Substitutions in a minibinder against Sphingobium cytochrome c

The site posed a problem of mixed chemistry. Its helices and loops presented aromatic and aliphatic side chains among many carboxylates and amides, so a binder had to cover nonpolar surface without stranding polar groups. The target was a cytochrome c from Sphingobium, possibly a single domain of it, and the binder had 70 residues. All structures here were modelled, and every effect on binding is a prediction drawn from them, not a measurement.

Target sequence: MKNIALVAICLPLILTACQKHSAHAGGTEVRSGVLHEAMKDVVAPQAQILWDVSNRGMNDEGAPDGSRLTDEDWAKIIAAGASLEAKATELAETKKIVVARPGETIQDQENPGASTPQQVQAFIDKDPESFSAMAQALAQSGKEFSEAAKQRDAVKLAALSGALDQVCEDCHLRYWYPQQATPQ

Starting binder: GLEDVLKDPRYYERYQEMLDRLEERGKPELKESLYDYLVRRFPNADRLSDDEIDDIFRRARWRFVYPFFI

Modelled complex:
């Protein structure tokens, strides 16, 4: 009885290694996964779709022109916005963010001015509410992209594309590149 | 256009650095996305101040290079 309820809550009962080390390591495995992997596998690819498709909706004079976007393009924005919203919401609601798995490296960790995984972890752990608020801002951006695309609103799409730059920069400067926090 | 902006060594070096980093990180397919972004921002480059050009390149770096730095 107890095992089915406990396993149905998906405390990884594939009895193998999953059960053995979770509790002792302080619950390093959260439901939402690992931040490095979320950024690499979901957030970055979806943001790139949003930027690339939004850029196709700009004419050669640099002005928004929705007639340049196909039905498939609008559908890509809707889907990418929804994926970004879902992953960012998951991150915002994660009680304990795990930045990287043991042994995982992150980009630029050896470069001056960039954070190691341990430094990113420490920055988030000091103020998890600020991290959650930044993740909520990212989720809101994804939602607004999807809504604008459902309305085929190329002007709003362009504005959202520029706002996404700031959302990404603010979070990255705070946690990964704190010594570059003096913008141009 | 962009070709005129790239005559300035400051902007040429920044552009080449971004291309090099995309190659280094195994994302050469984003070089075309980077070019397409920049060319659409400079239809009349002579109307832009150095600060405006700097901002365009800073945003490009965040869009195409830094999202893969995690």
């Amino acid at each position: 009885m107890k095992n089915i309820a406990l396993v149905a809550i998906c405390l990884p009962l594939i009895l193998t290694a999953c059960q053995k080390h979770s509790a002792h390591a302080g619950g390093t495995e959260v439901r939402s996964g690992v931040l490095h992997e979320a950024m690499k596998d979901v957030v970055a690819p979806q943001a790139q779709i949003l930027w690339d498709v939004s850029n196709r909706g700009m004419n050669d004079e640099g002005a928004p022109d929705g007639s340049r976007l196909t039905d498939e393009d609008w559908a890509k924005i809707i889907a990418a916005g929804a994926s970004l919203e879902a992953k960012a919401t998951e991150l915002a609601e994660t009680k304990k963010i795990v930045v990287a798995r043991p042994g995982e490296t992150i980009q630029d960790q050896e470069n001056p001015g960039a954070s190691t995984p341990q430094q990113v972890q420490a920055f988030i752990d000091k103020d998890p509410e600020s991290f959650s608020a930044m993740a909520q801002a990212l989720a809101q951006s994804g939602k607004e992209f999807s809504e604008a695309a459902k309305q085929r609103d190329a002007v709003k799409l362009a504005a959202l594309s520029g706002a996404l730059d700031q959302v990404c920069e603010d979070c990255h400067l705070r946690y990964w590149y704190p010594q570059q926090a003096t913008p141009q | 256009g962009l070709e005129d902006v790239l005559k300035d060594p400051r902007y040429y070096e920044r552009y080449q650095e971004m291309l090099d980093r995309l190659e280094e990180r195994g994302k050469p397919e984003l070089k075309e996305s980077l070019y397409d972004y920049l060319v659409r921002r400079f239809p009349n480059a002579d109307r832009l101040s150095d600060d405006e050009i700097d901002d365009i390149f800073r945003r490009a770096r965040w869009r195409f290079v830094y999202p893969f730095f995690i």

Each step was made on the running best and compared with it. All substitutions were in the binder.

1. R25E with F64L decreased predicted affinity. R25, in the second helix, had lain against target Q107 and formed a salt bridge with target D108, while F64, in the fourth helix, had only grazed target Q48 and D52. A glutamate could be repelled by D108, but the variant had no reliable pose and carried both changes, so the cause remained uncertain. The starting design stayed the running best.

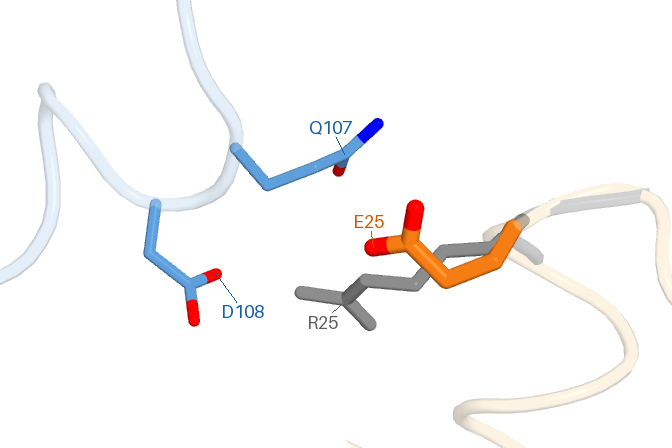
R25E, with the variant overlaid on the earlier pose, beside target Q107 and D108 (old side chain gray, new one orange, target residues blue). The close-ups each come from a single predicted structure, whose polar contacts are dashed; the description keeps to bonds found in a majority of the models.

2. I70V left predicted affinity essentially unchanged. The isoleucine at the binder's C-terminus had packed against target H172 and W176, with a backbone hydrogen bond to target H36. Valine kept that bond and the W176 contact but exchanged H172 for target M39, apparently an even trade. It was not carried forward.

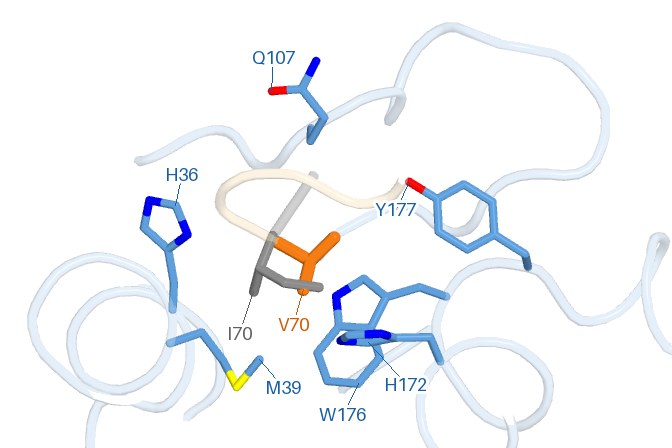
I70V among target H36, M39, H172 and W176.

3. P67L strengthened the modelled interaction. Proline, late in the fourth helix, had rested on target W51, and leucine reached target C168 and H172 as well. The longer aliphatic side chain probably filled this largely nonpolar patch more completely. Elsewhere, binder R40 gained contacts with target N55 and M58, while binder R59 stopped packing on target D165. This variant became the running best.

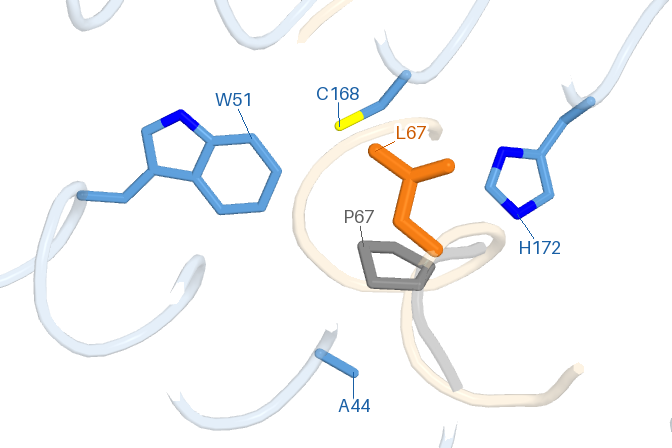
P67L with target W51, C168 and H172.

4. Y37M with I70V outperformed the running best in silico. Position 37, in the third helix, merely brushed target N55 before and after. V70 retained the isoleucine's packing on target H172 and W176, and added target M39, target Y177 and a backbone hydrogen bond to target H36. That broader contact may have helped, but I70V alone had been neutral before L67 was present, so neither substitution could be credited separately. Both were kept.

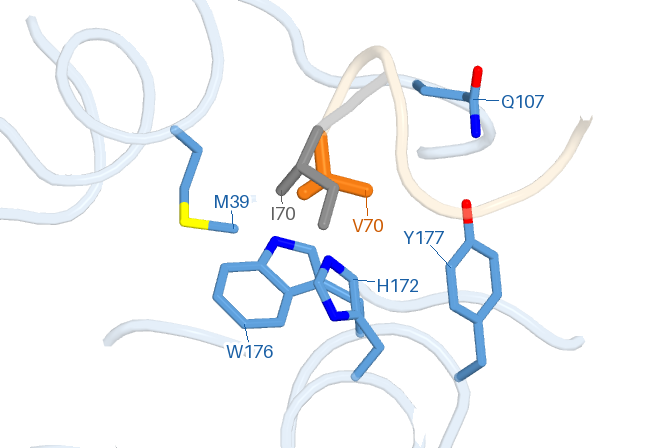
I70V beside target M39, H172, W176 and Y177.

5. R40N with R59L was predicted to destabilize the complex severely. R40, in the third helix, had formed a salt bridge with target D60 and a hydrogen bond to the backbone of target M58, despite lying near the like charge of target R68. The shorter asparagine engaged only target N55. L59 packed against target D165, which R59 had scarcely touched. Lost reach at 40 and a hydrocarbon beside a carboxylate were both plausible costs, and the pair was dropped.

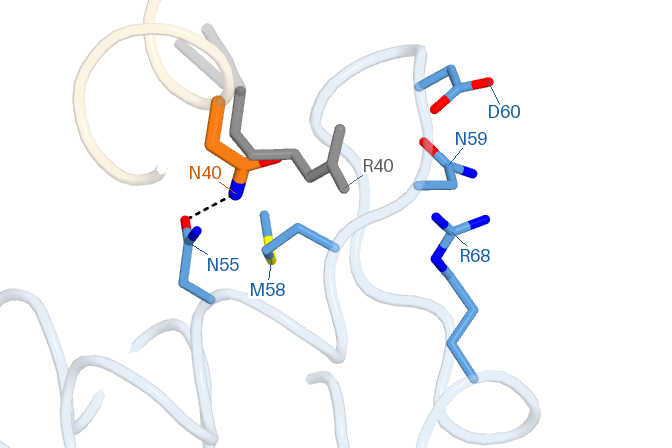
R40N near target N55, M58, D60 and R68.

6. R41Q made no appreciable difference to the modelled interaction. This third-helix arginine had only skimmed target N55 in the running best, and glutamine made no persistent contact, so there was probably little to lose. R41 was retained.

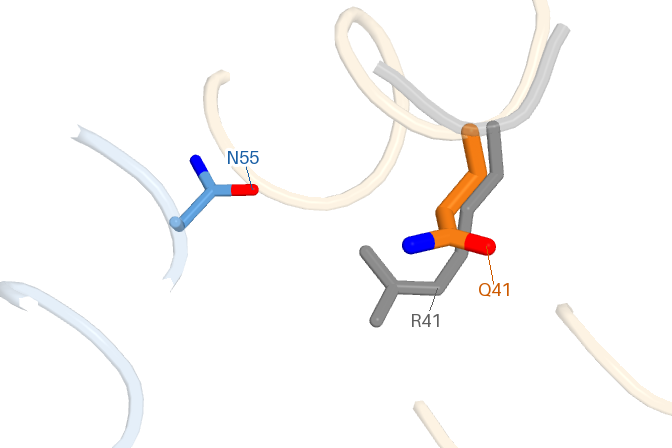
R41Q beside target N55.

7. With P43Q and Y66W, predicted affinity fell sharply. Binder loop position 43 shifted its packing from target E61 to D60. Y66, in the fourth helix, had packed on target Y177 and Q180 and hydrogen-bonded to Q180 and, through its backbone, to target Q107. Tryptophan preserved only the Y177 contact, and binder V70 lost target M39. The bulkier ring may have fitted this polar edge poorly, although removing the proline could also have loosened the loop. Neither was kept.

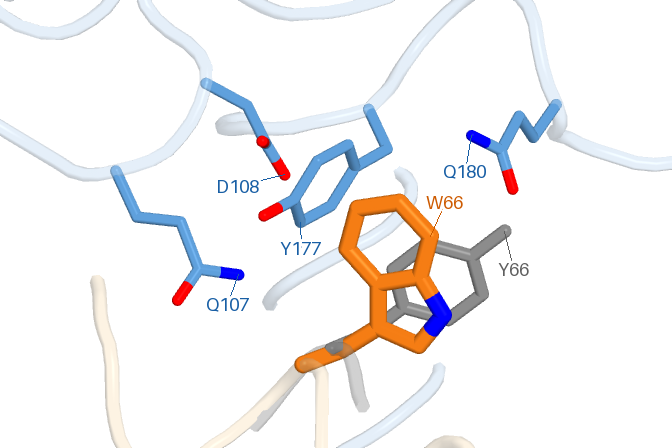
Y66W with target Q107, Y177 and Q180.

8. S33E underperformed in silico. The serine, in the third helix, had hydrogen-bonded to target D52, whereas glutamate put a negative charge beside that carboxylate. Repulsion was the likely cause. Binder L30 also lost its packing on target Q48, and binder F69 its backbone hydrogen bond with target Q107. Serine stayed.

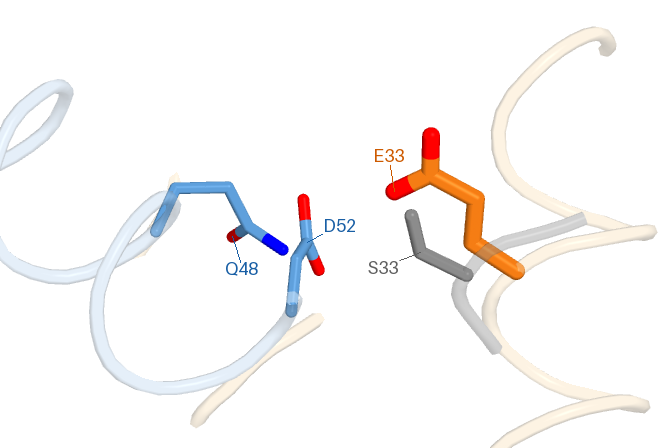
S33E near target Q48 and D52.

9. M37T weakened the modelled interaction. Both side chains were in only glancing contact with target N55, so the local contacts did not explain the result. Farther away, binder F69 lost its backbone bond with target Q107 and binder V70 lost target M39. A small, β-branched residue may have supported the third helix less well, and it was discarded.

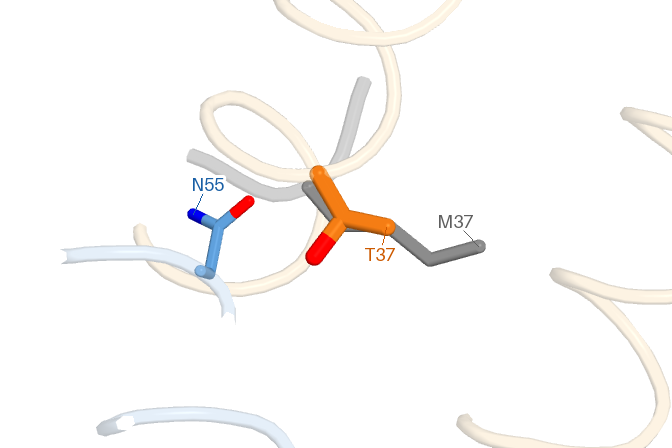
M37T next to target N55.

10. R59K with W62T brought a large decrease in predicted affinity. W62, in the fourth helix, had hydrogen-bonded to target E169 and spread across target E169, H172, L173 and Y177. Threonine packed only on target C168 and E169, and binder L67 lost C168. K59 kept the positive charge and packed on target D165. Loss of the broad indole surface seemed the likelier cause, though it was not tested alone. The running best was unchanged.

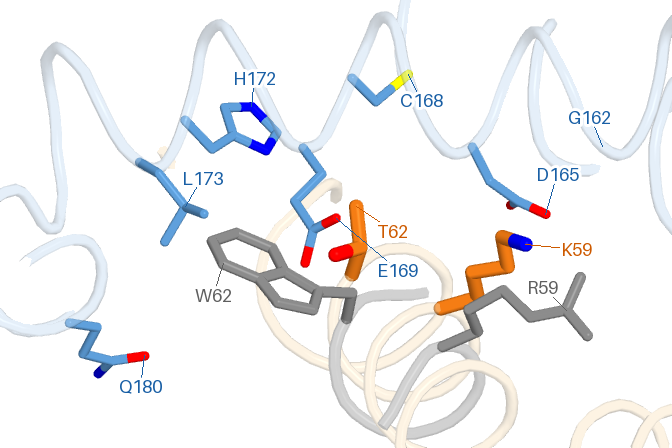
W62T and R59K facing target D165, C168, E169, H172 and L173.

11. M37F with F68L was predicted to stabilize the complex. F37, like methionine, hardly touched target N55. At the end of the fourth helix, F68 had packed on target Q48, and leucine added target W51, perhaps because it fitted more easily beside the indole. Binder V70 gained target K40 but lost target H172, and backbone bonding to target Q107 passed from binder V65 and F69 to V70. Binder R40 regained an earlier hydrogen bond to the backbone of target N55. The gain belonged to the pair, and both entered the running best.

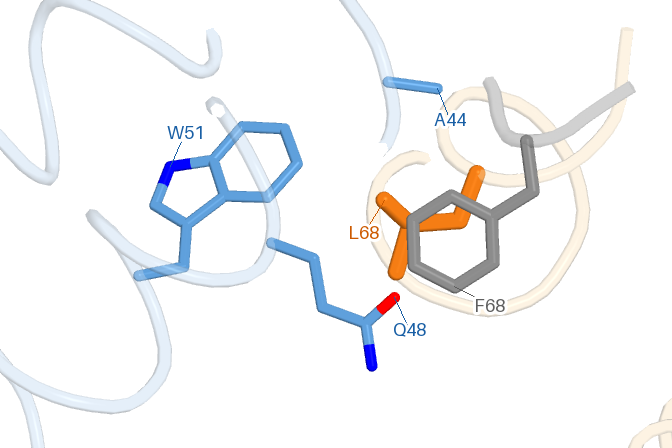
F68L with target A44, Q48 and W51.

12. R41N with L68F made the modelled interaction far weaker. R41 had hydrogen-bonded to target N55 in the new running best, and asparagine made no lasting contact. The restored phenylalanine packed on target A44 and Q48 but left W51, while binder V70 lost target M39 and its bond with target Q107. The earlier tolerance of R41Q pointed toward position 68, but that test involved a different side chain and background. Both were rejected.

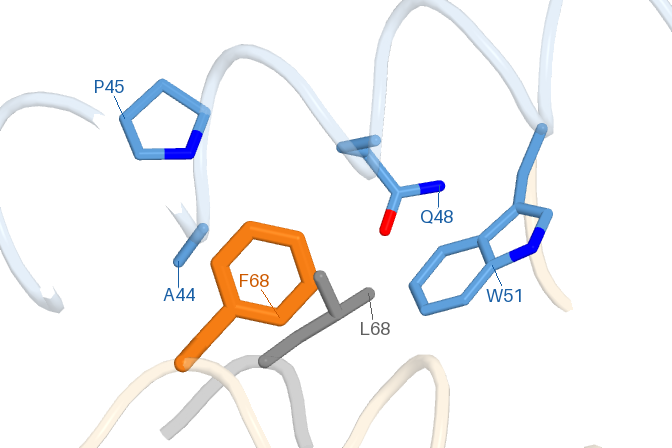
L68F beside target A44, Q48 and W51.

13. R40L with L67F underperformed by a wide margin in silico. Leucine could not replace the hydrogen bond from R40 to the target N55 backbone, and it lost the packing on target M58. F67 kept target W51, C168 and H172 and added E169, yet binder L68 lost W51 and binder F69 stopped packing on target Q107. The ring may have crowded its neighbours, or the loss of arginine may have dominated. Neither was carried forward.

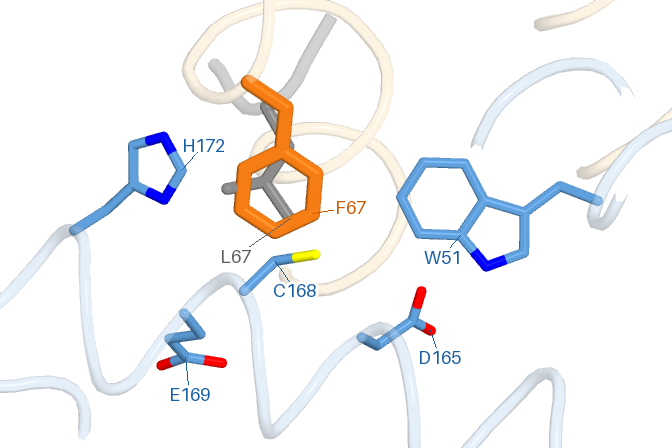
L67F among target W51, C168, E169 and H172.

14. Predicted affinity decreased steeply with D54E and Y66S. Position 54, in the fourth helix, had no consistent target contact with either acid. Y66 had packed on target Y177, whereas serine only grazed target H172 and Y177, and binder L68 came away from target Q48 and W51. Removing the ring probably unsettled this end of the helix, though D54E could not be excluded. The pair was set aside.

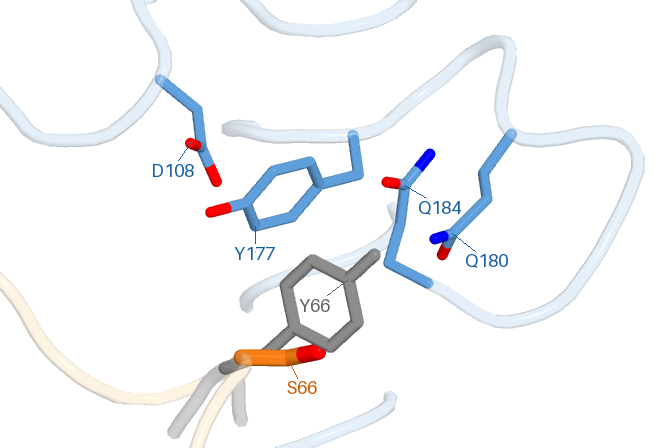
Y66S near target Y177 and Q180.

15. R58S with Y66G was predicted to destabilize the complex greatly. R58, in the fourth helix, had formed a salt bridge with target E169, and Y66 had rested on target Y177. Neither replacement held a steady target contact, and glycine may also have loosened the helix. Binder R59 gained a salt bridge with target D165, which evidently did not compensate. Both were discarded.

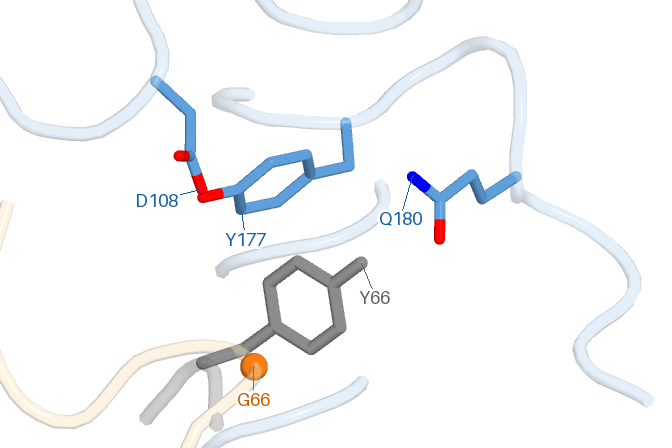
Y66G near target Y177 and Q180.

The best design overall came from step 11. It carried Y37F, P67L, F68L and I70V, had a confidently modelled interface, and far outperformed the starting binder in silico.

Final binder: GLEDVLKDPRYYERYQEMLDRLEERGKPELKESLYDFLVRRFPNADRLSDDEIDDIFRRARWRFVYLLFV

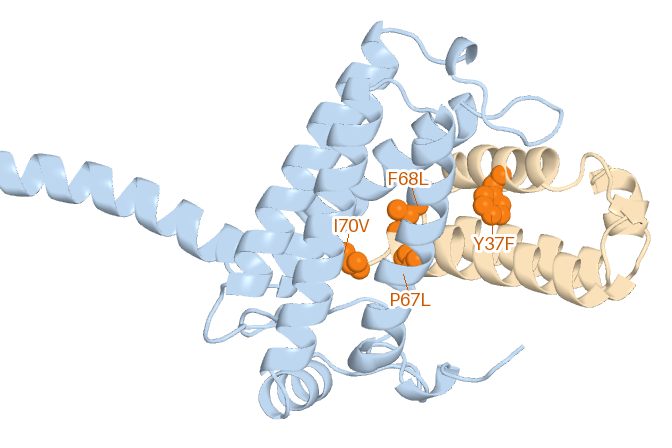
The final complex, with the target pale blue, the binder pale orange and side chains that differ from the start as orange spheres.

The predictions favored a nonpolar core supplied by the binder's fourth helix. Leucine at 67, against target W51, C168 and H172, was the only gain shown in isolation. Around it they favored leucine at 68 on target Q48 and W51, tryptophan at 62 across target H172, L173 and Y177, and tyrosine at 66 on Y177, all on evidence from paired substitutions. Position 70 accepted valine or isoleucine, and 37 appeared to prefer a large hydrophobic residue despite little target contact.

At the rim, the favored design kept arginines at 25, 58 and 63 opposite target D108, E169 and D165, and at 40 against target N55 and M58, although none was tested alone. The predictions argued against an acid at 33 beside target D52 and against threonine at 37. More tentatively, they disfavored an acid at 25, shorter side chains at 40 or 62, replacing Y66, and phenylalanine in place of either core leucine.